# Side-Chain Substitutions in a Nanobody Against a Maricaulis BLUF Protein

The starting design is a 124-residue nanobody, modelled with its CDR2 and CDR3 loops against a BLUF domain-containing protein from Maricaulis.

Target: MLQPDVRMLHRMVLAARSKIDTGPGALNGAFGSVLASCMRTSVAEGVTGGMVVEAGHFLEVLEGGDEALCAYHDRAANDDRVDGLQVLEFVPVLRREYATWAVAVSKPGVTQPDLMVAINEKRAGPFAVSQHVRRVLKTGVLAETPPLCVAA

Starting nanobody: QVQLQESGGGLVQAGGSLRLSCTVSGRTDSINILGWFRQAAGKGREFVAAMFWSTGLAYHTDSVKGRFTISKDSAKNTMYLQMNSLKPEDTAVYYCAHLEAGRNPYLPEEYKNWGQGTQVTVSS

Predicted complex (target, then binder):
Amino acid sequence: MLQPDVRMLHRMVLAARSKIDTGPGALNGAFGSVLASCMRTSVAEGVTGGMVVEAGHFLEVLEGGDEALCAYHDRAANDDRVDGLQVLEFVPVLRREYATWAVAVSKPGVTQPDLMVAINEKRAGPFAVSQHVRRVLKTGVLAETPPLCVAA
Amino acid sequence: QVQLQESGGGLVQAGGSLRLSCTVSGRTDSINILGWFRQAAGKGREFVAAMFWSTGLAYHTDSVKGRFTISKDSAKNTMYLQMNSLKPEDTAVYYCAHLEAGRNPYLPEEYKNWGQGTQVTVSS
């Protein structure tokens, strides 16, 4: 058995629905408080990536150590406000695509209703989800943690 | 190729427990996910639980969450499904299968190789 892989970078792709009202994507109230706490925890564990909120769905691409991503998944899987959680991808990667952890709400013109239907029907693949997250984050970011420092 | 062999099925009373095994031979670098599916009489195969082989991360369908636990013994190349609090609706043939990276882990048609299945029957 090789040395522990605690330093191996992974990517995880998740999709889920919200059981609480996210409104038109506003970050106030109960949803905003939960999101702020999640982002703070992700920084502490060295997680970067992006979350898209669209039509009551959460789509996420996460990067970090495998233990941190497993812990993130376990918190989401045990959160009563999260429904229908799917793990679409969990693979080692050579480098990060995301320097921060960021959240965006899909604006009119960049939504993909057919993808949300496919997620609900468990027909969505990891590439379709990760591509959409990438696309939405380019149109605007609502919240973002500081960039991950790579200097040791 | 990966070969898969299920065992551990049987007849059990409602509320009882069973532990299924899936022994993997040919051990390949292509295994990303090993999954458990089940097929009740007259129905298609449905997702039960899966594990990312390298990390051990597991996930389950909602109807078995909290009752079924997936685990592995890497030294024996064996995945397990511990089934507790069994219900008559859990009656099915249980299959294990493997999936390569980049595929949808919830769709049975995307899994490459399957075992021959093991029958689980839960009586009232």

Numbering runs sequentially along each chain rather than following an antibody scheme. From CDR2, Phe52, Thr55 and Leu57 converge on the target's strand residue Phe90, and Leu57 also reaches the helical Cys70 and His73. From CDR3, Pro105 and Tyr106 rest on target Leu88, while Asn104 hydrogen-bonds to a target loop. Framework Lys65 bonds to the backbone of target Ala77.

All structures and binding effects described here are computed, not measured. Each variant is built from and compared with the template, the best design up to that point.

## 1. Serine 54 to arginine

Ser54, in CDR2, has no consistent contact with the target. The model suggests that arginine enhances recognition, and this variant becomes the template. Arg54 lies against target Pro92, and nanobody Asn104 gains a backbone bond to target Arg123. The longer side chain probably reaches surface that serine cannot.

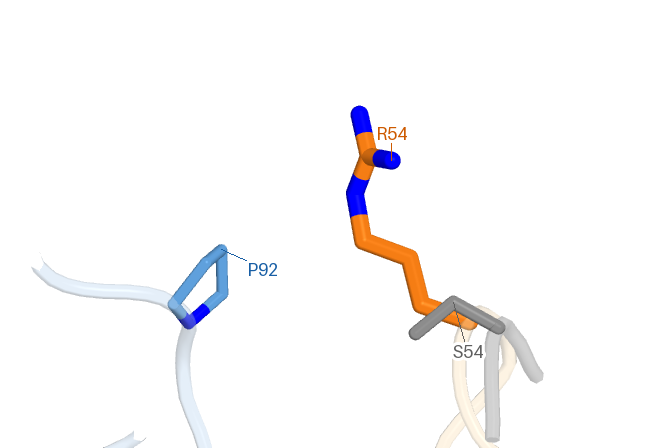
Serine 54 to arginine near target Pro92, with old side chains gray, new ones orange and target residues blue throughout the close-ups. In every panel, a dashed line is a polar contact in that particular model; a bond that most other predictions lack is treated as absent in the text.

## 2. Alanine 101 to glutamine and glycine 102 to leucine

In CDR3, Ala101 grazes target Val91 and Gly102 grazes target Pro126. Predicted binding deteriorates sharply, and the template is kept. Leu102 meets target Leu88 and Glu89, but Gln101 finds no lasting partner, and nanobody Tyr106 loses target Lys122. The added bulk at either position may displace the loop.

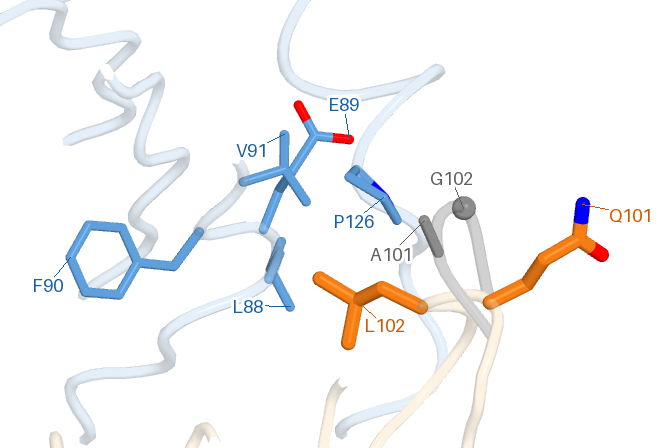
Glycine 102 to leucine and alanine 101 to glutamine, with target Leu88, Glu89, Val91 and Pro126.

## 3. Arginine 103 to lysine and asparagine 104 to proline

Arg103 brushes target Leu88 and Pro126, while Asn104 bonds to the backbone of target Lys122, Arg123 and Ala124. When the pair is modelled, the complex is stabilized, and both substitutions are carried forward. Lys103 only skims Pro126. Pro104 trades the hydrogen bonds for packing against Ala124 and Gly125, and nanobody Leu107 now meets Arg123. Proline may stiffen CDR3 in a complementary shape, although the two substitutions cannot be separated.

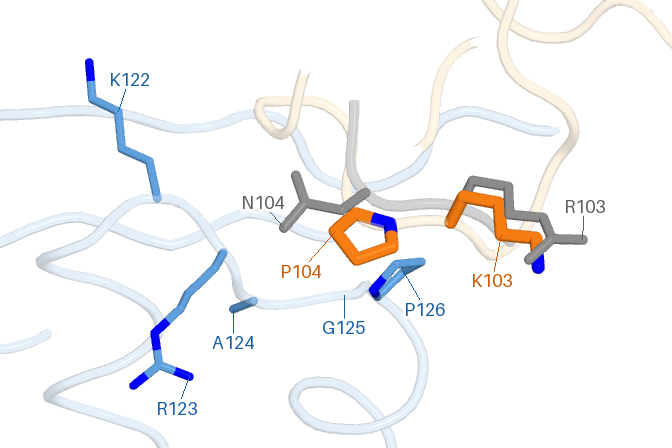
Asparagine 104 to proline and arginine 103 to lysine, beside target Lys122 through Pro126.

## 4. Alanine 58 to aspartate and leucine 107 to tryptophan

Ala58, in CDR2, lightly touches target His73, and Leu107 rests against target Arg123. The predicted effect on binding is negative, so neither substitution is retained. Asp58 and Trp107 keep the same partners, leaving the decline unexplained by the contacts.

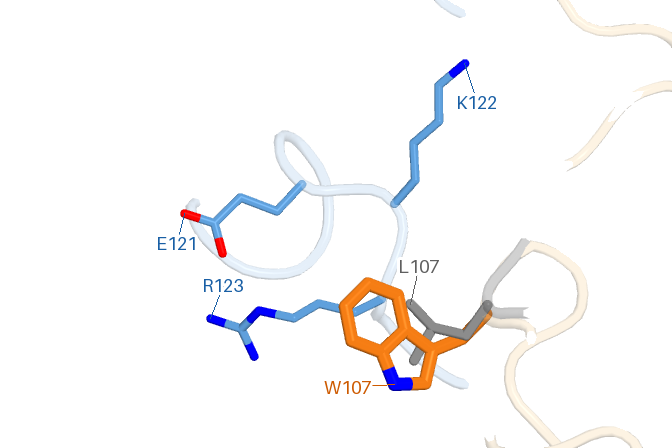
Leucine 107 to tryptophan, with target Glu121, Lys122 and Arg123.

## 5. Threonine 55 to valine and tyrosine 106 to phenylalanine

Thr55 sits against target Phe90. Tyr106 contacts target Gln86, Leu88 and Lys122 and bonds to the Val87 backbone. Per the model, the pair probably impairs recognition severely, and the template stands. Val55 keeps Phe90, but Phe106 loses Leu88 and the hydrogen bond. Nanobody Tyr59 gains target Leu85 and Gln86 while Leu57 leaves Cys70, suggesting a shifted fit. Each substitution removes a hydroxyl, and either loss could matter.

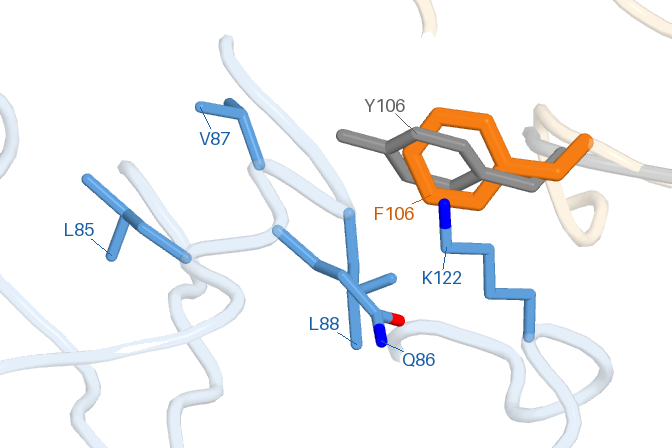
Tyrosine 106 to phenylalanine, with target Gln86, Val87, Leu88 and Lys122.

## 6. Threonine 55 to isoleucine and leucine 57 to tyrosine

Both original residues touch target Phe90, and Leu57 also contacts Cys70 and His73. The model suggests that the substitutions greatly hinder recognition, and they are discarded. No reliable binding arrangement emerges. Two larger side chains may overfill the space between the target's helix and strand.

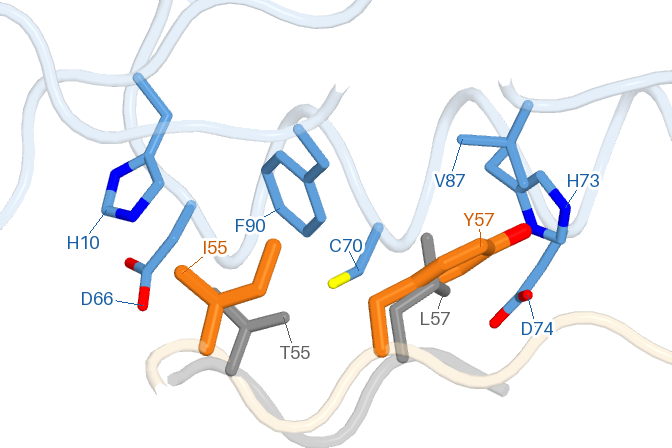
Leucine 57 to tyrosine and threonine 55 to isoleucine, overlaid on the earlier pose near target Cys70, His73 and Phe90.

## 7. Proline 105 to asparagine and proline 108 to alanine

In CDR3, Pro105 leans on target Leu88, while Pro108 has no regular partner. Predicted binding improves, and this variant becomes the template. Asn105 bonds to the backbone of target Val87, and Ala108 remains uninvolved. In this design Tyr106 no longer holds Val87 or Leu88, and Leu57 also contacts Val87. An amide suits exposed strand backbone, though removing either proline may also let the loop settle.

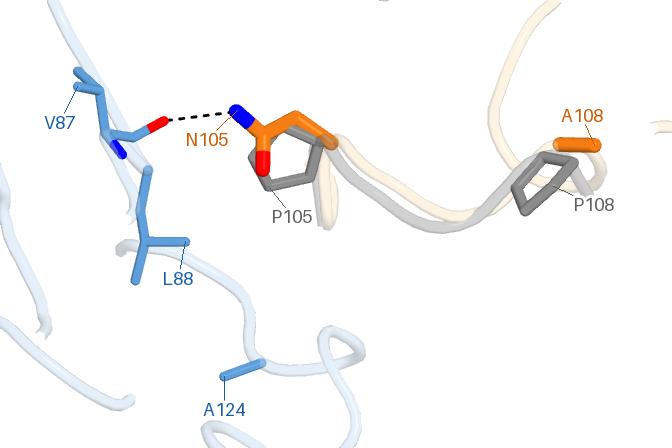
Proline 105 to asparagine and proline 108 to alanine, with target Val87, Leu88 and Ala124.

## 8. Leucine 57 to valine

Leu57 bridges target Cys70, His73, Val87 and Phe90. With valine modelled, the complex is strongly destabilized, and leucine is kept. The variant has no dependable pose. Valine is hydrophobic but one carbon shorter, and probably cannot span helix and strand.

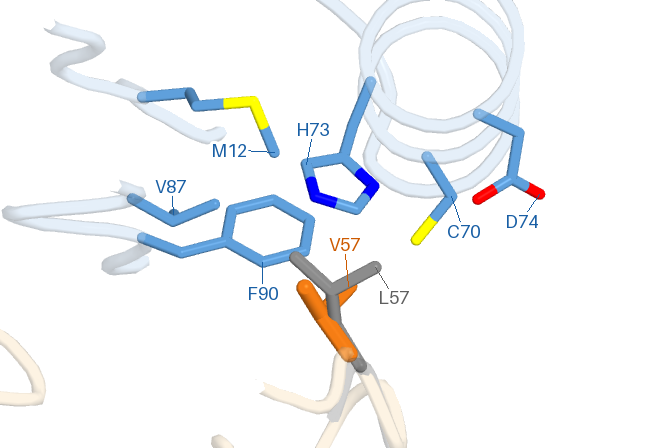
Leucine 57 to valine, overlaid on the earlier pose with target Cys70, His73, Val87 and Phe90.

## 9. Tyrosine 106 to tryptophan

Tyr106 lies against target Gln86 and Lys122. The computed effect on binding is strongly negative, so tyrosine stays. The nanobody cannot be placed with confidence. Together with the earlier phenylalanine variant, this suggests that an aromatic ring alone is insufficient and that tyrosine's particular shape or hydroxyl matters.

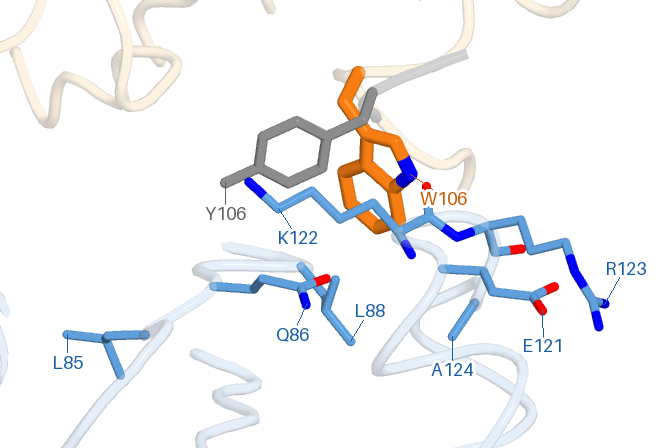
Tyrosine 106 to tryptophan, overlaid on the earlier pose with target Gln86, Leu88 and Lys122.

## 10. Phenylalanine 52 to tryptophan and asparagine 105 to leucine

Phe52 covers target Val87, Glu89 and Phe90, and Asn105 bonds to the Val87 backbone. Per the model, recognition is probably much impaired, and the template is unchanged. No convincing complex forms. Tryptophan may crowd the strand, and leucine's side chain cannot hydrogen-bond; either could be responsible.

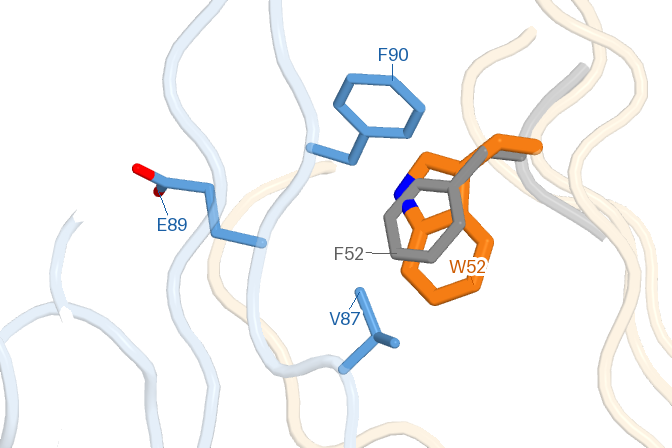
Phenylalanine 52 to tryptophan, with target Val87, Glu89 and Phe90.

## 11. Threonine 55 to asparagine and asparagine 105 to glutamine

Thr55 contacts target Phe90, while Asn105 holds the backbone of target Val87. The model suggests that this pair badly hinders recognition, and it is set aside. The pose becomes uncertain. Although both positions remain polar, Asn55 lacks threonine's methyl group, and the longer Gln105 may misplace its amide.

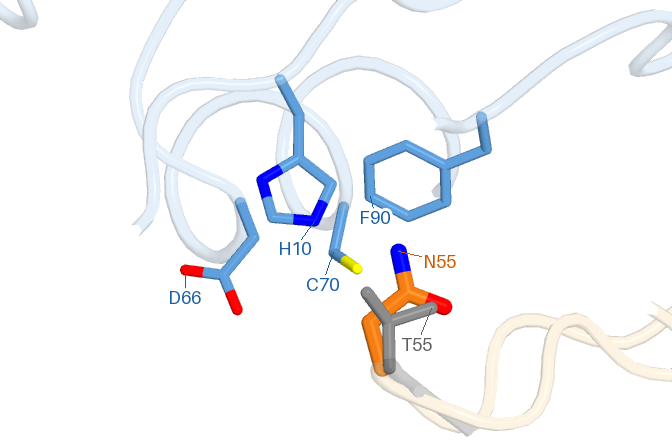
Threonine 55 to asparagine, overlaid on the earlier pose with target His10, Asp66, Cys70 and Phe90.

## 12. Leucine 57 to asparagine

Leu57 nestles among target Cys70, His73, Val87 and Phe90. Predicted binding deteriorates steeply, and the template remains. No trustworthy pose is found. Asparagine resembles leucine in outline, but its polar amide probably suits this largely nonpolar patch poorly. With the valine result, this implies that both reach and hydrophobicity count.

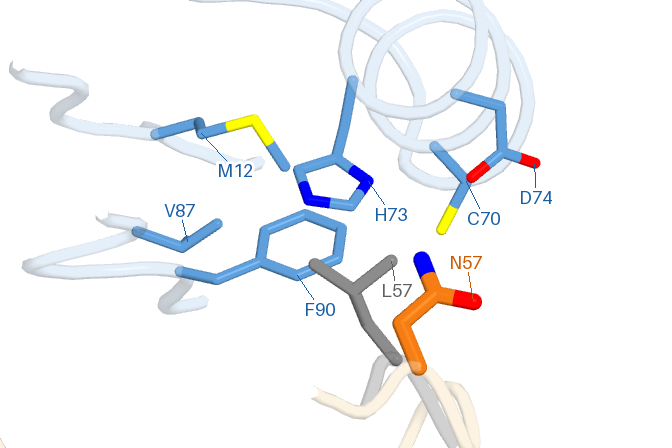
Leucine 57 to asparagine, overlaid on the earlier pose with target Cys70, His73, Val87 and Phe90.

## 13. Threonine 55 to phenylalanine

Thr55 rests on target Phe90. When phenylalanine is modelled, the complex is greatly destabilized, and threonine is retained. The binding geometry is unresolved. The ring may be too large, but since even the similarly sized valine appears in a much poorer variant, threonine's hydroxyl may matter too.

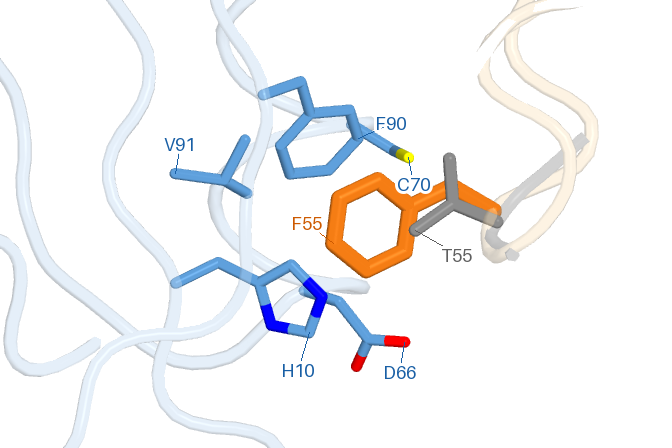
Threonine 55 to phenylalanine, overlaid on the earlier pose with target His10, Cys70, Phe90 and Val91.

## 14. Asparagine 105 to tyrosine

Asn105 hydrogen-bonds to the backbone of target Val87. The predicted effect of tyrosine is strongly negative, and it is not adopted. No well-defined complex results. The position appears to need a compact residue, since it accommodates proline and asparagine, whereas the leucine, glutamine and tyrosine variants all lose their pose.

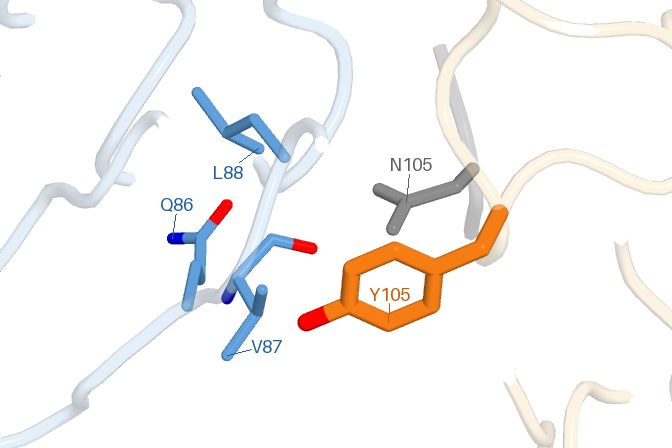
Asparagine 105 to tyrosine, overlaid on the earlier pose with target Gln86, Val87 and Leu88.

## 15. Glycine 102 to proline

Gly102 has only glancing contact with target Pro126. Per the model, proline probably impairs recognition, so glycine stays. Pro102 skims target Glu89 and Pro126. Nanobody Arg54 exchanges Pro92 for a hydrogen bond to target His10, Lys65 bonds to the target's Ala77 backbone, and nanobody Asp62 approaches the like-charged target Asp83. As with leucine here, replacing glycine may distort CDR3 and shift the fit.

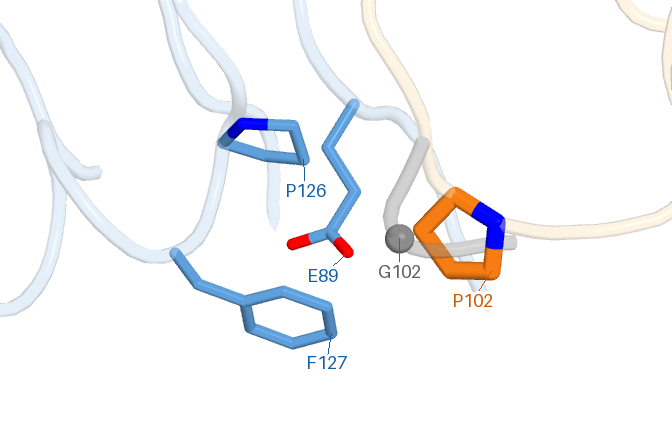
Glycine 102 to proline, with target Glu89, Pro126 and Phe127.

## 16. Phenylalanine 52 to tyrosine

Phe52 lies across target Val87, Glu89 and Phe90. The model suggests that tyrosine severely hinders recognition, and the template is kept. One added hydroxyl is enough to leave the pose in doubt. Consistent with the tryptophan variant, the site probably has little room for a larger or more polar ring.

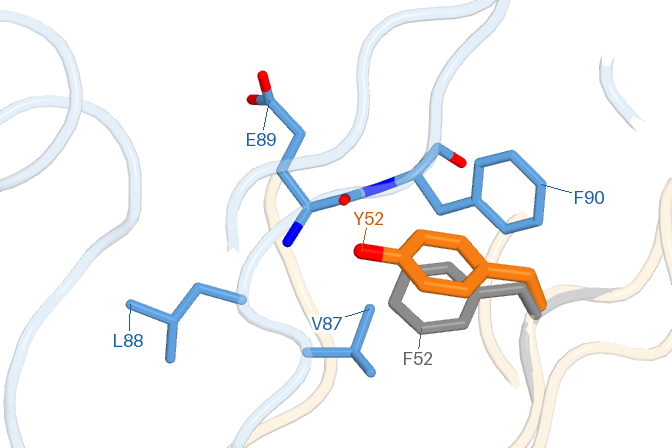
Phenylalanine 52 to tyrosine, overlaid on the earlier pose with target Val87 through Phe90.

## 17. Asparagine 32 to glutamate and leucine 107 to tyrosine

Asn32, in CDR1, brushes target Phe90 and Val91, and Leu107 contacts target Arg123. Predicted binding deteriorates greatly, and neither substitution is kept. Glu32 only grazes Val91, while Tyr107 gives up Arg123 for faint contact with Lys122. Nanobody Leu57 loses target Val87, and Arg54 bonds to target His10. An aromatic ring may fit position 107 poorly, though the new negative charge could also contribute.

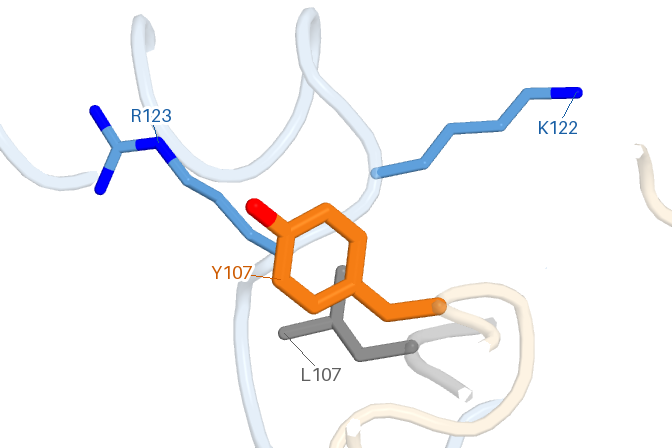
Leucine 107 to tyrosine, with target Lys122 and Arg123.

## The resulting design

The best design is variant 7, which carries Arg54, Lys103, Pro104, Asn105 and Ala108. It has a confidently modelled interface and is predicted to bind far better than the starting nanobody.

Final sequence: QVQLQESGGGLVQAGGSLRLSCTVSGRTDSINILGWFRQAAGKGREFVAAMFWRTGLAYHTDSVKGRFTISKDSAKNTMYLQMNSLKPEDTAVYYCAHLEAGKPNYLAEEYKNWGQGTQVTVSS

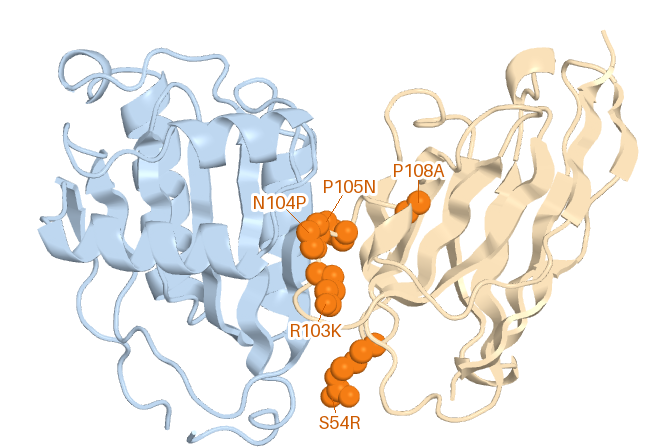
The final complex, with the target pale blue, the nanobody pale orange and side chains that differ from the start as orange spheres.

## What the target wants from a binder

The predictions favor a closely fitted CDR2 around target Phe90: phenylalanine at 52 across the strand, threonine at 55, and leucine at 57 bridging to Cys70 and His73. At the periphery, they favor the long arginine at 54, which reaches target Pro92.

In CDR3, they favor glycine at 102 and a compact asparagine at 105 that bonds to the target's Val87 backbone. Pro104, Tyr106 and Leu107 pack along the target loop from Lys122 to Gly125, with Tyr106 also contacting Gln86. Pro104 and Asn105 each arrive with a second substitution, so their individual contributions remain uncertain.

The predictions argue against larger rings at 52 and 106, bulk at 55 and 105, a shorter or polar residue at 57, and proline at 102. Aromatic residues at 107 are also suspect, though tested only in pairs. At the centre of this interface, even a substitution as conservative as one added hydroxyl can undo the modelled fit.